Researcher: The binder covers a surface made mostly of strands, with a few loops, near the N-terminus of a cytosolic iron-sulfur protein assembly protein from Digenea.

The target sequence is MICVRELQKLRGSNRRLWTLSWNHKGSVLVSGGEDRIIKSWAKCDDESWVNSFSLPEAHKRSIRCITWSPCGNFIASASFDGTVAIWKVFKEASGHEMEALVTLEGHTSEVKCVAWCPSGHLIATCGRDKSVWLWEFDDEEDVQCVSVLQPHSQDVKSVAWHPDGEVSTLGSGFYKL

The starting minibinder, our first baseline, is GRLVVSVEVGGVEYRVEVDDDEEVLIVIVEATPDDDDETDEFAFVVNPFDREVTSIDAATNRPFTATIEVD

Folding the sequences together gives this model.
């Protein structure tokens, strides 16, 4: 018999939430949605989850996708405002904080998904403009576009990486690099 | 009213009930298989007004796939 237990219900917004992501340690959860706020929750000593950080106006429109980098030091957020923002995450005595590192501009319409490759050196983004952009994230925290692809004739709804560094997309089918 | 959310993770089905108030919830659950002393934690977003779940993620090192039903 499997034992299932609800630990907590968190009230994160009066507006639609689209996305959430655990860091790899399972210690911090981040969320995003229509209120354009990035929020994080961390577990306290008493095992309860609390809102540990809120970043209002992180984007100008809904946040559609948010993901942790493999190393846990960065978050990427994709927005209907046509941008992807990269945030550097710091651990402080009072919890985790986030600072803007760079905004990735290039998409001409809503960005729907962002995904880090397993090494953390490449980022894939996709959206309504039917494109998939590949961005190189180097060891000095500089980011450059290295490729733009149009794998589908319609919106690209999601992108994912294989462990070997290939990327696949969902829209009108899977696409690998 | 009430929503029943059924989530399958790693071949295991979890069911939770959520009141259909208009506030958006992140629900955190823990599951422990009978023959395993490891627990899995996962979280999902319930948008009650739209009667939908828009995101799920697990804090686990096991293979993760999820299917979601909202009654």
């Amino acid at each position: 018999m499997i034992c299932v237990r609800e630990l907590q219900k968190l009230r994160g917004s009066n507006r639609r939430l689209w996305t959430l992501s655990w860091n790899h340690k399972g210690s911090v959860l981040v969320s995003g949605g229509e209120d354009r706020i990035i929020k994080s929750w961390a577990k306290c000593d008493d095992e309860s989850w609390v809102n540990s950080f809120s970043l209002p106006e992180a984007h100008k429109r809904s946040i559609r996708c948010i993901t942790w980098s493999p190393c846990g030091n960065f978050i990427a957020s994709a927005s209907f405002d046509g941008t992807v923002a990269i945030w550097k995450v710091f651990k402080e005595a009072s919890g985790h904080e986030m600072e803007a590192l760079v905004t990735l501009e290039g998409h001409t319409s809503e960005v729907k998904c962002v995904a880090w490759c397993p090494s953390g050196h490449l980022i894939a983004t996709c959206g309504r403009d039917k494109s998939v952009w590949l961005w190189e994230f180097d060891d000095e925290e500089d980011v450059q576009c290295v490729s733009v692809l149009q794998p589908h004739s319609q919106d690209v709804k999601s992108v994912a990486w294989h462990p070997d560094g290939e990327v696949s997309t969902l829209g009108s089918g899977f696409y690998k690099l | 009213g009430r929503l029943v959310v059924s989530v399958e993770v790693g071949g295991v089905e979890y069911r939770v009930e959520v009141d259909d108030d208009e506030e958006v919830l992140i629900v955190i659950v823990e599951a422990t298989p009978d023959d395993d002393d490891e627990t899995d934690e996962f979280a999902f977003v319930v948008n009650p007004f739209d009667r939908e779940v828009t995101s799920i993620d697990a804090a686990t090192n096991r293979p993760f796939t999820a299917t979601i039903e909202v009654d």

Modeller: None of these binders has been made or assayed, so every structure and outcome is a prediction.

Researcher: Round one swaps E52A and A59R. Binder Glu52 forms a salt bridge with target Arg16, and binder Ala59 rests on target Trp22. Does the pair improve binding, or is it a liability?

Modeller: Neither; it's predicted to be neutral, so the baseline stays. Ala52 gives up the bridge, while Arg59 touches target Trp22 and Gly26. The effects may cancel, or both may be small.

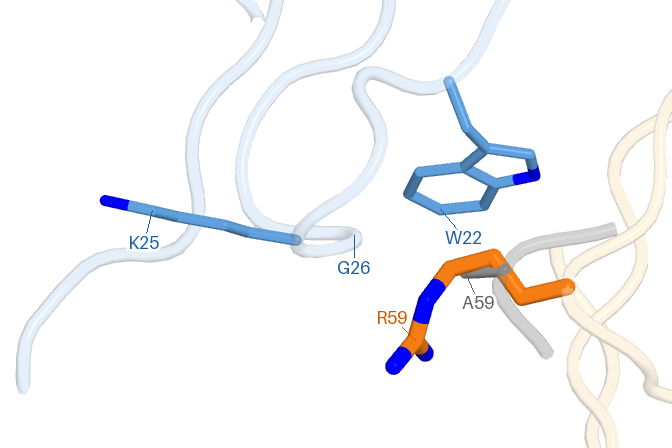
A59R beside target Trp22, Lys25 and Gly26, with the old side chain gray, the new one orange and target residues blue. In every panel, a dashed line is a polar contact in that particular model; only those that persist from model to model count as bonds in the text.

Researcher: Next are E23K and T54E. Binder Glu23 grazes target Arg11, Ser13 and Asn14. Binder Thr54 hydrogen-bonds to the backbone of target Leu17 and touches Trp18. What's the effect?

Modeller: Negative, as predicted. Glu54 trades both contacts for a salt bridge with target Arg16, and Lys23 only brushes target Arg11. The lost hydrogen bond or the added positive charge could be responsible.

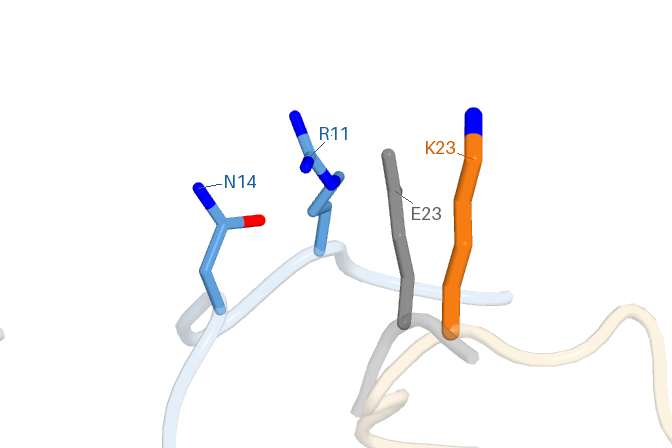
E23K near target Arg11 and Asn14.

Researcher: Take I26Y with T32V. Binder Ile26 pairs backbones with target Leu10 and nestles against Leu10, Leu17 and Trp41. Binder Thr32 pairs backbones with target Cys3. Assess whether these damage binding.

Modeller: They do; predicted binding suffers badly, and the binder can't be placed reliably. Tyrosine may be too bulky and polar for that hydrophobic patch, though T32V could contribute.

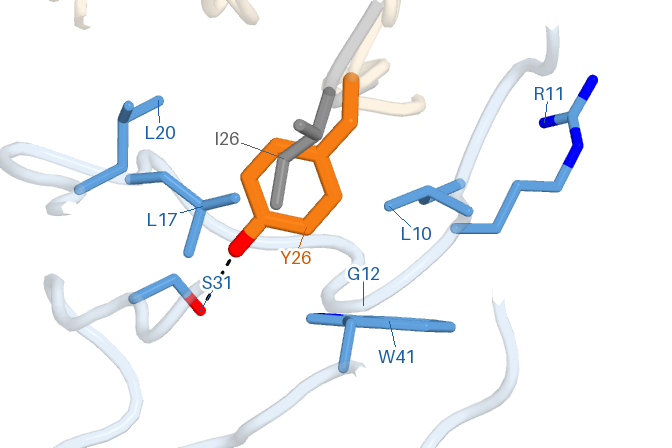
I26Y among target Leu10, Leu17, Leu20 and Trp41.

Researcher: Binder Glu22, in a loop, has no lasting target contact. Is E22D better, worse or the same as the baseline?

Modeller: Better, by prediction, and it becomes the baseline. Asp22 makes no steady contact either. Elsewhere, binder Tyr14 gains target Ile2, binder Val16 gains target Val4, and binder Asp19 hydrogen-bonds to target Lys9, while a backbone bond to target Ser13 goes. The shorter side chain may settle the loop differently, but no direct contact explains the gain.

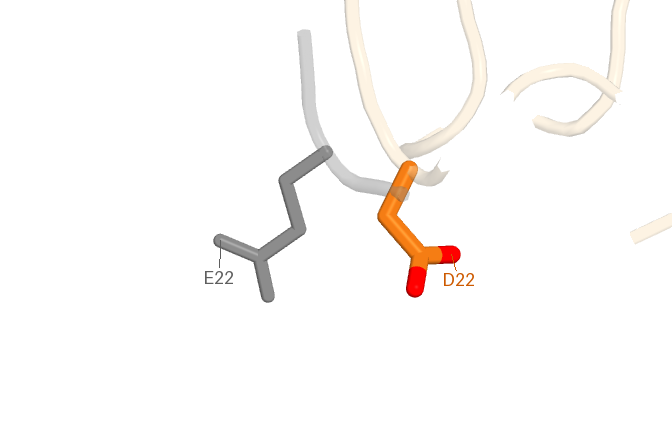
E22D, with no target residue close enough to draw.

Researcher: Binder Asn47 lies against target Arg16 and hydrogen-bonds to the backbone of target Leu17. Is N47R an improvement or a liability?

Modeller: It's predicted to be a major liability. Arg47 still touches target Arg16, but now positive charges sit together and the hydrogen bond is gone. Both probably hurt.

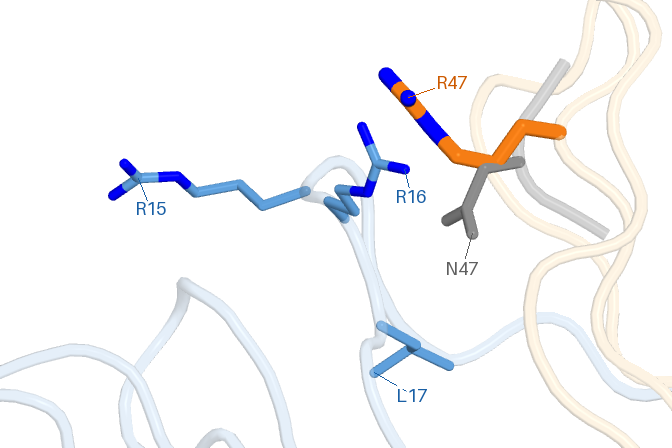
N47R beside target Arg15, Arg16 and Leu17.

Researcher: Now D57V and A59T. Binder Asp57 touches target Ser21 and Trp22, making hydrogen bonds with the latter, and binder Ala59 leans on the same tryptophan. What's the effect?

Modeller: Negative in the prediction, so we keep the baseline. Val57 exchanges the hydrogen bonds for nonpolar contact with target Leu20 and Trp22, while Thr59 stays on Trp22. This round can't assign the loss to either swap.

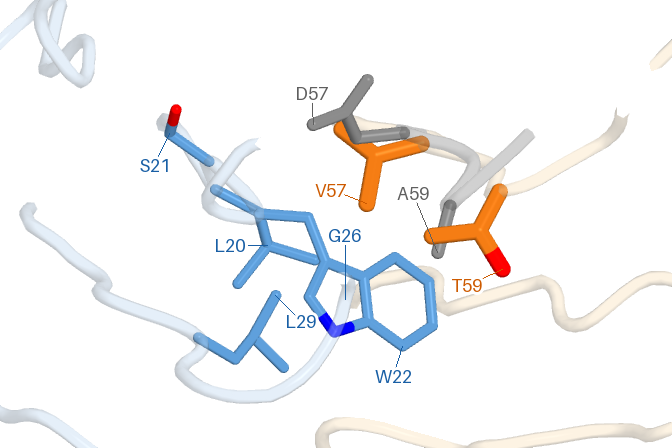
D57V and A59T near target Leu20, Ser21, Trp22, Gly26 and Leu29.

Researcher: Binder Glu13 skims target Ile2, and binder Thr32 has its backbone pairing with target Cys3. Do E13F and T32D damage binding?

Modeller: They do; modelled binding suffers. Phe13 finds no steady partner, and Asp32 keeps the pairing. Aspartate generally suits strands less well than threonine, which may matter, but the contacts offer no clear cause.

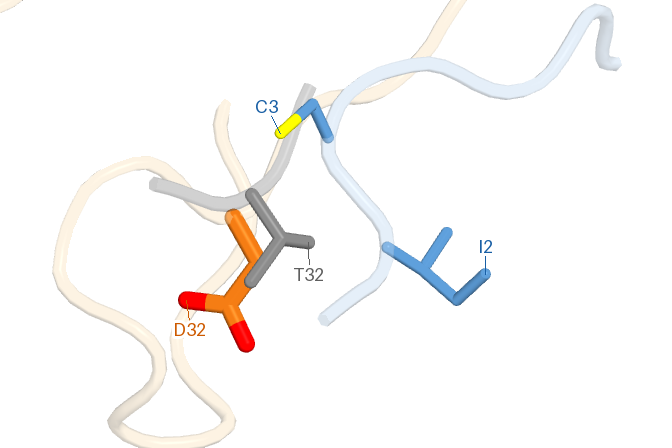
T32D beside target Ile2 and Cys3.

Researcher: This round combines D19P with D57V. Binder Asp19 has a backbone hydrogen bond to target Lys9, and binder Asp57 has its bonds to target Trp22. Better, worse or the same?

Modeller: Better, as computed, and both swaps enter the baseline. Pro19 rests against target Lys9, and Val57 again meets target Leu20 and Trp22. Proline may stiffen its loop, and valine suits nonpolar neighbours. Since D57V also appears in a losing pair, its own contribution is uncertain.

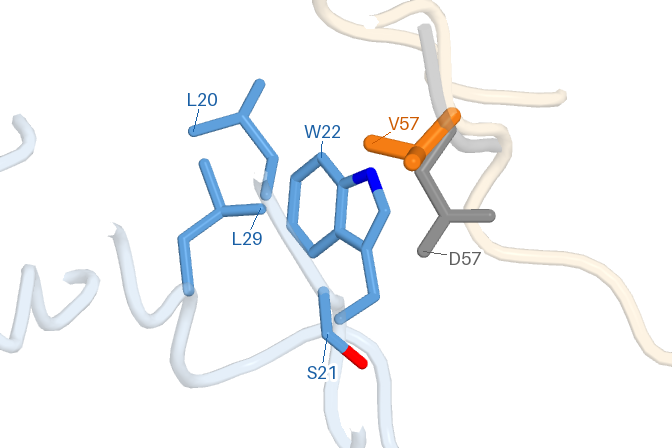
D57V near target Leu20, Ser21, Trp22 and Leu29.

Researcher: Consider D34L and V45I. Binder Asp34 touches target Met1 and hydrogen-bonds to its backbone. Binder Val45 sits against target Leu17 and Leu20. Do they help, or are they a liability?

Modeller: A severe liability, the prediction says. Leu34 holds target Met1 through a backbone pairing, but its side chain can't hydrogen-bond. Ile45 keeps both leucines and adds target Thr19. Losing the aspartate may be the cost, though this pair can't establish that.

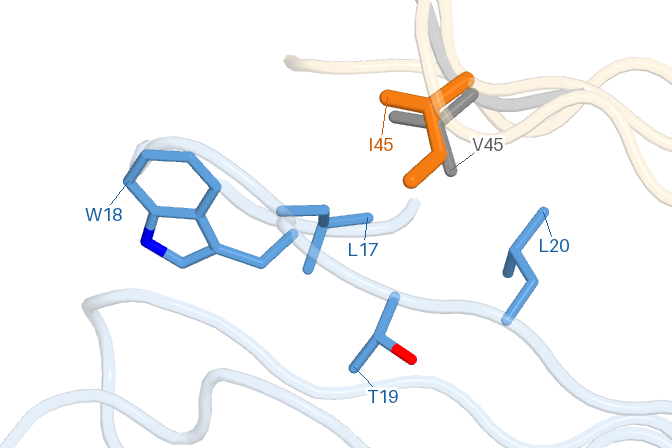
V45I beside target Leu17, Trp18, Thr19 and Leu20.

Researcher: Binder Tyr14 covers target Ile2 and Val4. What's the effect of Y14V?

Modeller: Strongly negative, by prediction. Val14 reaches only target Val4, and binder Pro19 and Leu25 lose contact with target Lys9. The large ring probably spans that hydrophobic strand in a way valine can't.

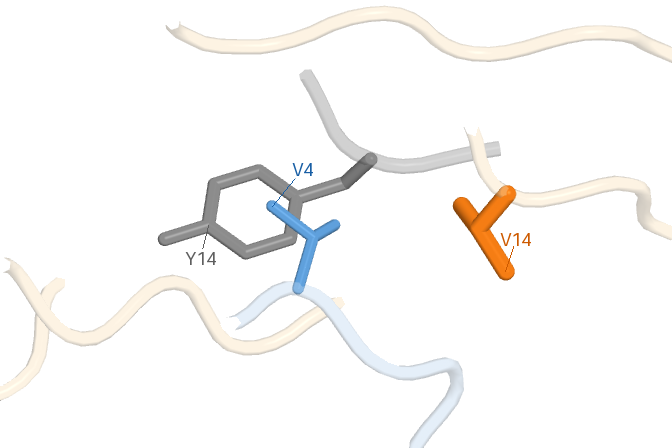
Y14V near target Val4, with the old binder laid onto the new pose.

Researcher: Now D34L comes with T54V. Binder Asp34 hydrogen-bonds to target Met1, while binder Thr54 bonds to target Leu17 and touches Trp18. Is binding damaged?

Modeller: It is; predicted binding falls sharply. Leu34 again pairs backbones with target Met1. Val54 keeps target Trp18 but loses the bond to Leu17, plausibly because it lacks threonine's hydroxyl. Either loss of a polar side chain could matter.

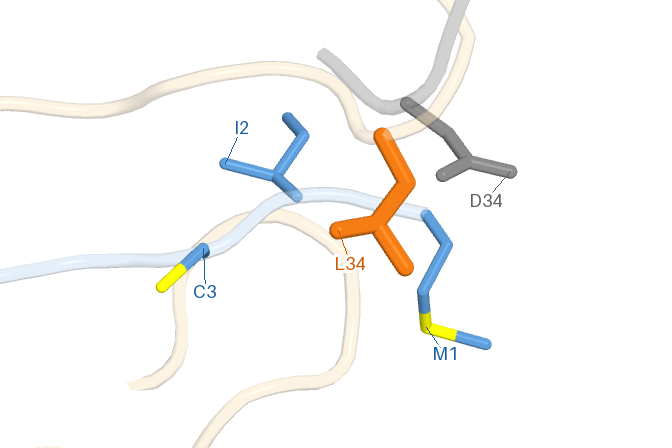
D34L beside target Met1, Ile2 and Cys3.

Researcher: Binder Val9 has no stable target contact, and binder Pro33 only brushes target Met1 and Ile2. With V9I and P33D, is the design better, worse or the same?

Modeller: Better in the model, so both join the baseline. Ile9 and Asp33 make no more contact than their predecessors. However, binder Asp34 now pairs backbones with target Met1, and binder Asp35 also hydrogen-bonds to that backbone. Removing proline may let this stretch fit more closely, though V9I could share the credit.

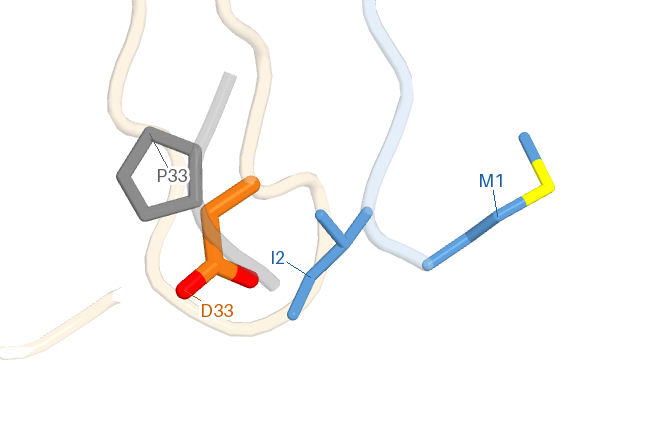
P33D near target Met1 and Ile2.

Researcher: Next, Y14V with V45I. Binder Tyr14 spans target Ile2 and Val4, and binder Val45 meets target Leu17 and Leu20. Improvement or liability?

Modeller: A large predicted liability. Val14 loses target Ile2, while Ile45 adds target Thr19. Y14V is the likely cause, since it does similar harm alone.

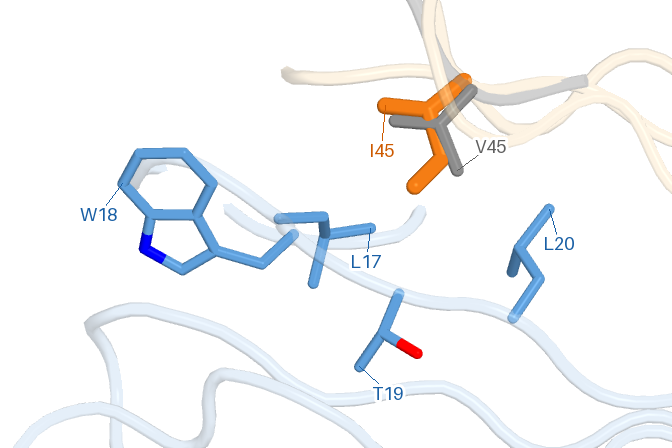
V45I near target Leu17, Trp18, Thr19 and Leu20.

Researcher: Binder Val24 touches target Ser13 and Leu17, and binder Ala59 touches target Trp22. What's the effect of V24P with A59T?

Modeller: Neutral, as modelled, and the baseline stands. Both keep their partners, with Pro24 adding target Asn14 and Thr59 adding target Gly26. These loop positions seem tolerant, but the extra contact brings no evident benefit.

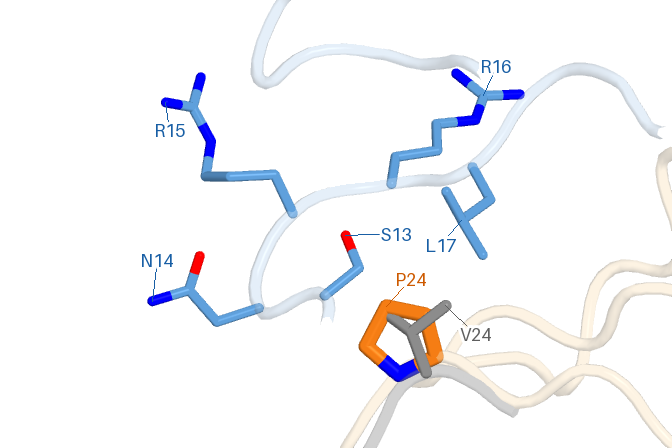
V24P beside target Ser13, Asn14, Arg15, Arg16 and Leu17.

Researcher: Take E17V and N47R. Binder Glu17 currently has no steady partner, and binder Asn47 touches target Arg16 and bonds to the Leu17 backbone. Do they damage binding?

Modeller: They do; binding is expected to suffer greatly. Val17 gains a backbone hydrogen bond to target Lys9, but Arg47 again loses its bond and faces target Arg16. N47R alone is probably enough to explain this.

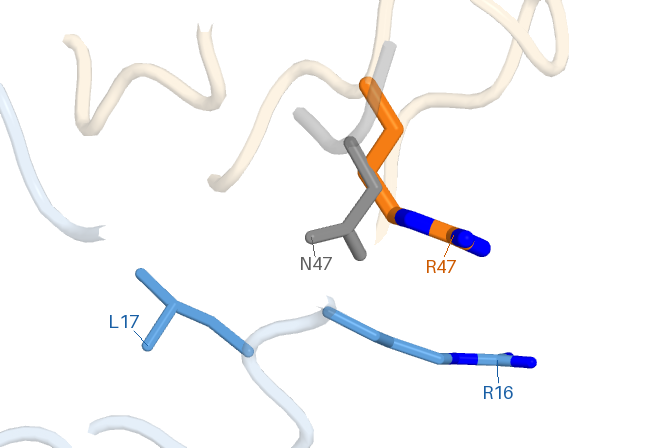
N47R next to target Arg16 and Leu17.

Researcher: Binder Val45 still lies against target Leu17 and Leu20. Is V45I on its own better, worse or the same?

Modeller: The same, by prediction, so valine stays. Ile45 adds target Thr19 and leaves the other contacts intact. There seems to be room for another carbon, which points to D34L and Y14V as the trouble in the earlier pairs with V45I.

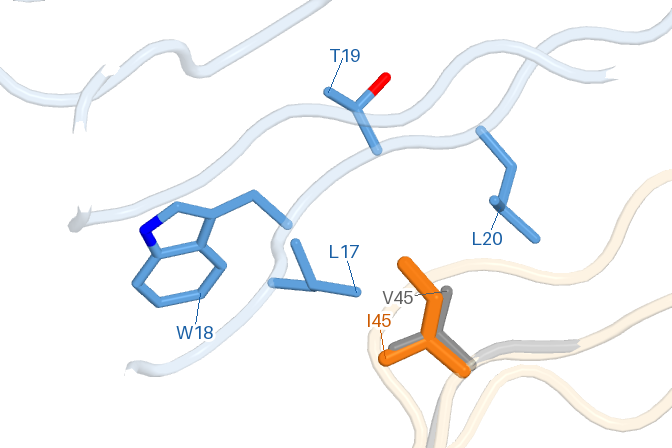
V45I against target Leu17, Trp18, Thr19 and Leu20.

Researcher: Binder Glu23 now forms a salt bridge with target Arg11, and binder Leu25 lies along target Lys9 and Arg11. Do E23L and L25Y improve binding, or are they a liability?

Modeller: They're a serious predicted liability. Leu23 touches target Arg11 and Asn14 without the bridge, and Tyr25 keeps target Arg11 but loses Lys9. The missing charge or the bulkier ring could be at fault.

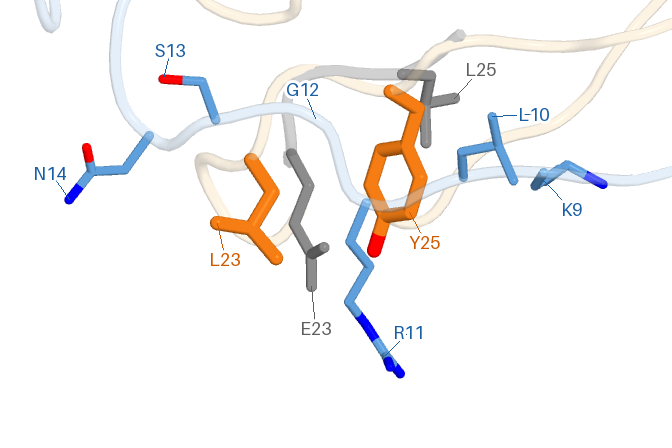
L25Y and E23L near target Lys9, Leu10, Arg11 and Asn14.

Researcher: Which design is best overall?

Modeller: The one carrying V9I, D19P, E22D, P33D and D57V. It's predicted to bind far better than the start, with a confidently modelled interface.

Its sequence is GRLVVSVEIGGVEYRVEVPDDDEVLIVIVEATDDDDDETDEFAFVVNPFDREVTSIVAATNRPFTATIEVD

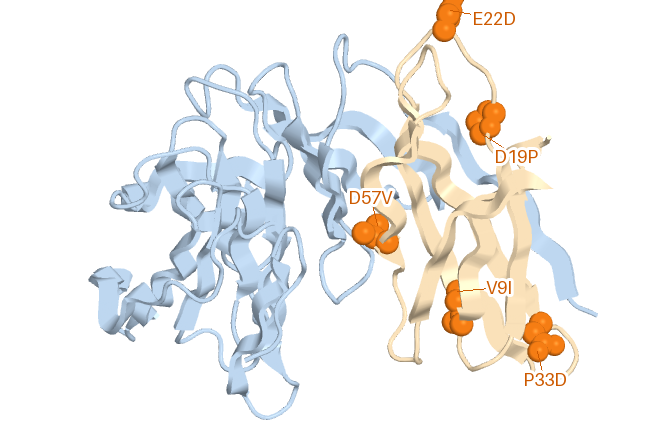
The whole final complex, with the target pale blue, the binder pale orange and side chains that differ from the start as orange spheres.

Researcher: What does this target want from a binder?

Modeller: The predictions favor a strand that pairs with the target's backbone between Cys3 and Leu10, through binder Ile26, Ile28, Glu30 and Thr32. Aliphatic side chains at binder 26 and 28 meet the hydrophobic surface around target Leu10. A large ring at binder 14 covers target Ile2 and Val4, and valine or isoleucine at binder 45 suits target Leu17 and Leu20.

Around that core, they favor acids facing the target's arginines: binder Asp21 and Glu23 at Arg11, and binder Glu30 at Arg5. Small polar side chains, binder Asn47 and Thr54, bond to the target's Leu17 backbone, and aspartates at binder 34 and 35 hold target Met1. Loops deserve attention even without direct contact, as binder Asp22 suggests.

The clearest things to avoid are arginine at binder 47, beside target Arg16, and shrinking binder Tyr14 to valine. On evidence from paired swaps only, the predictions also disfavor tyrosine at binder 25 or 26, leucine at 23 or 34, and replacing Thr54.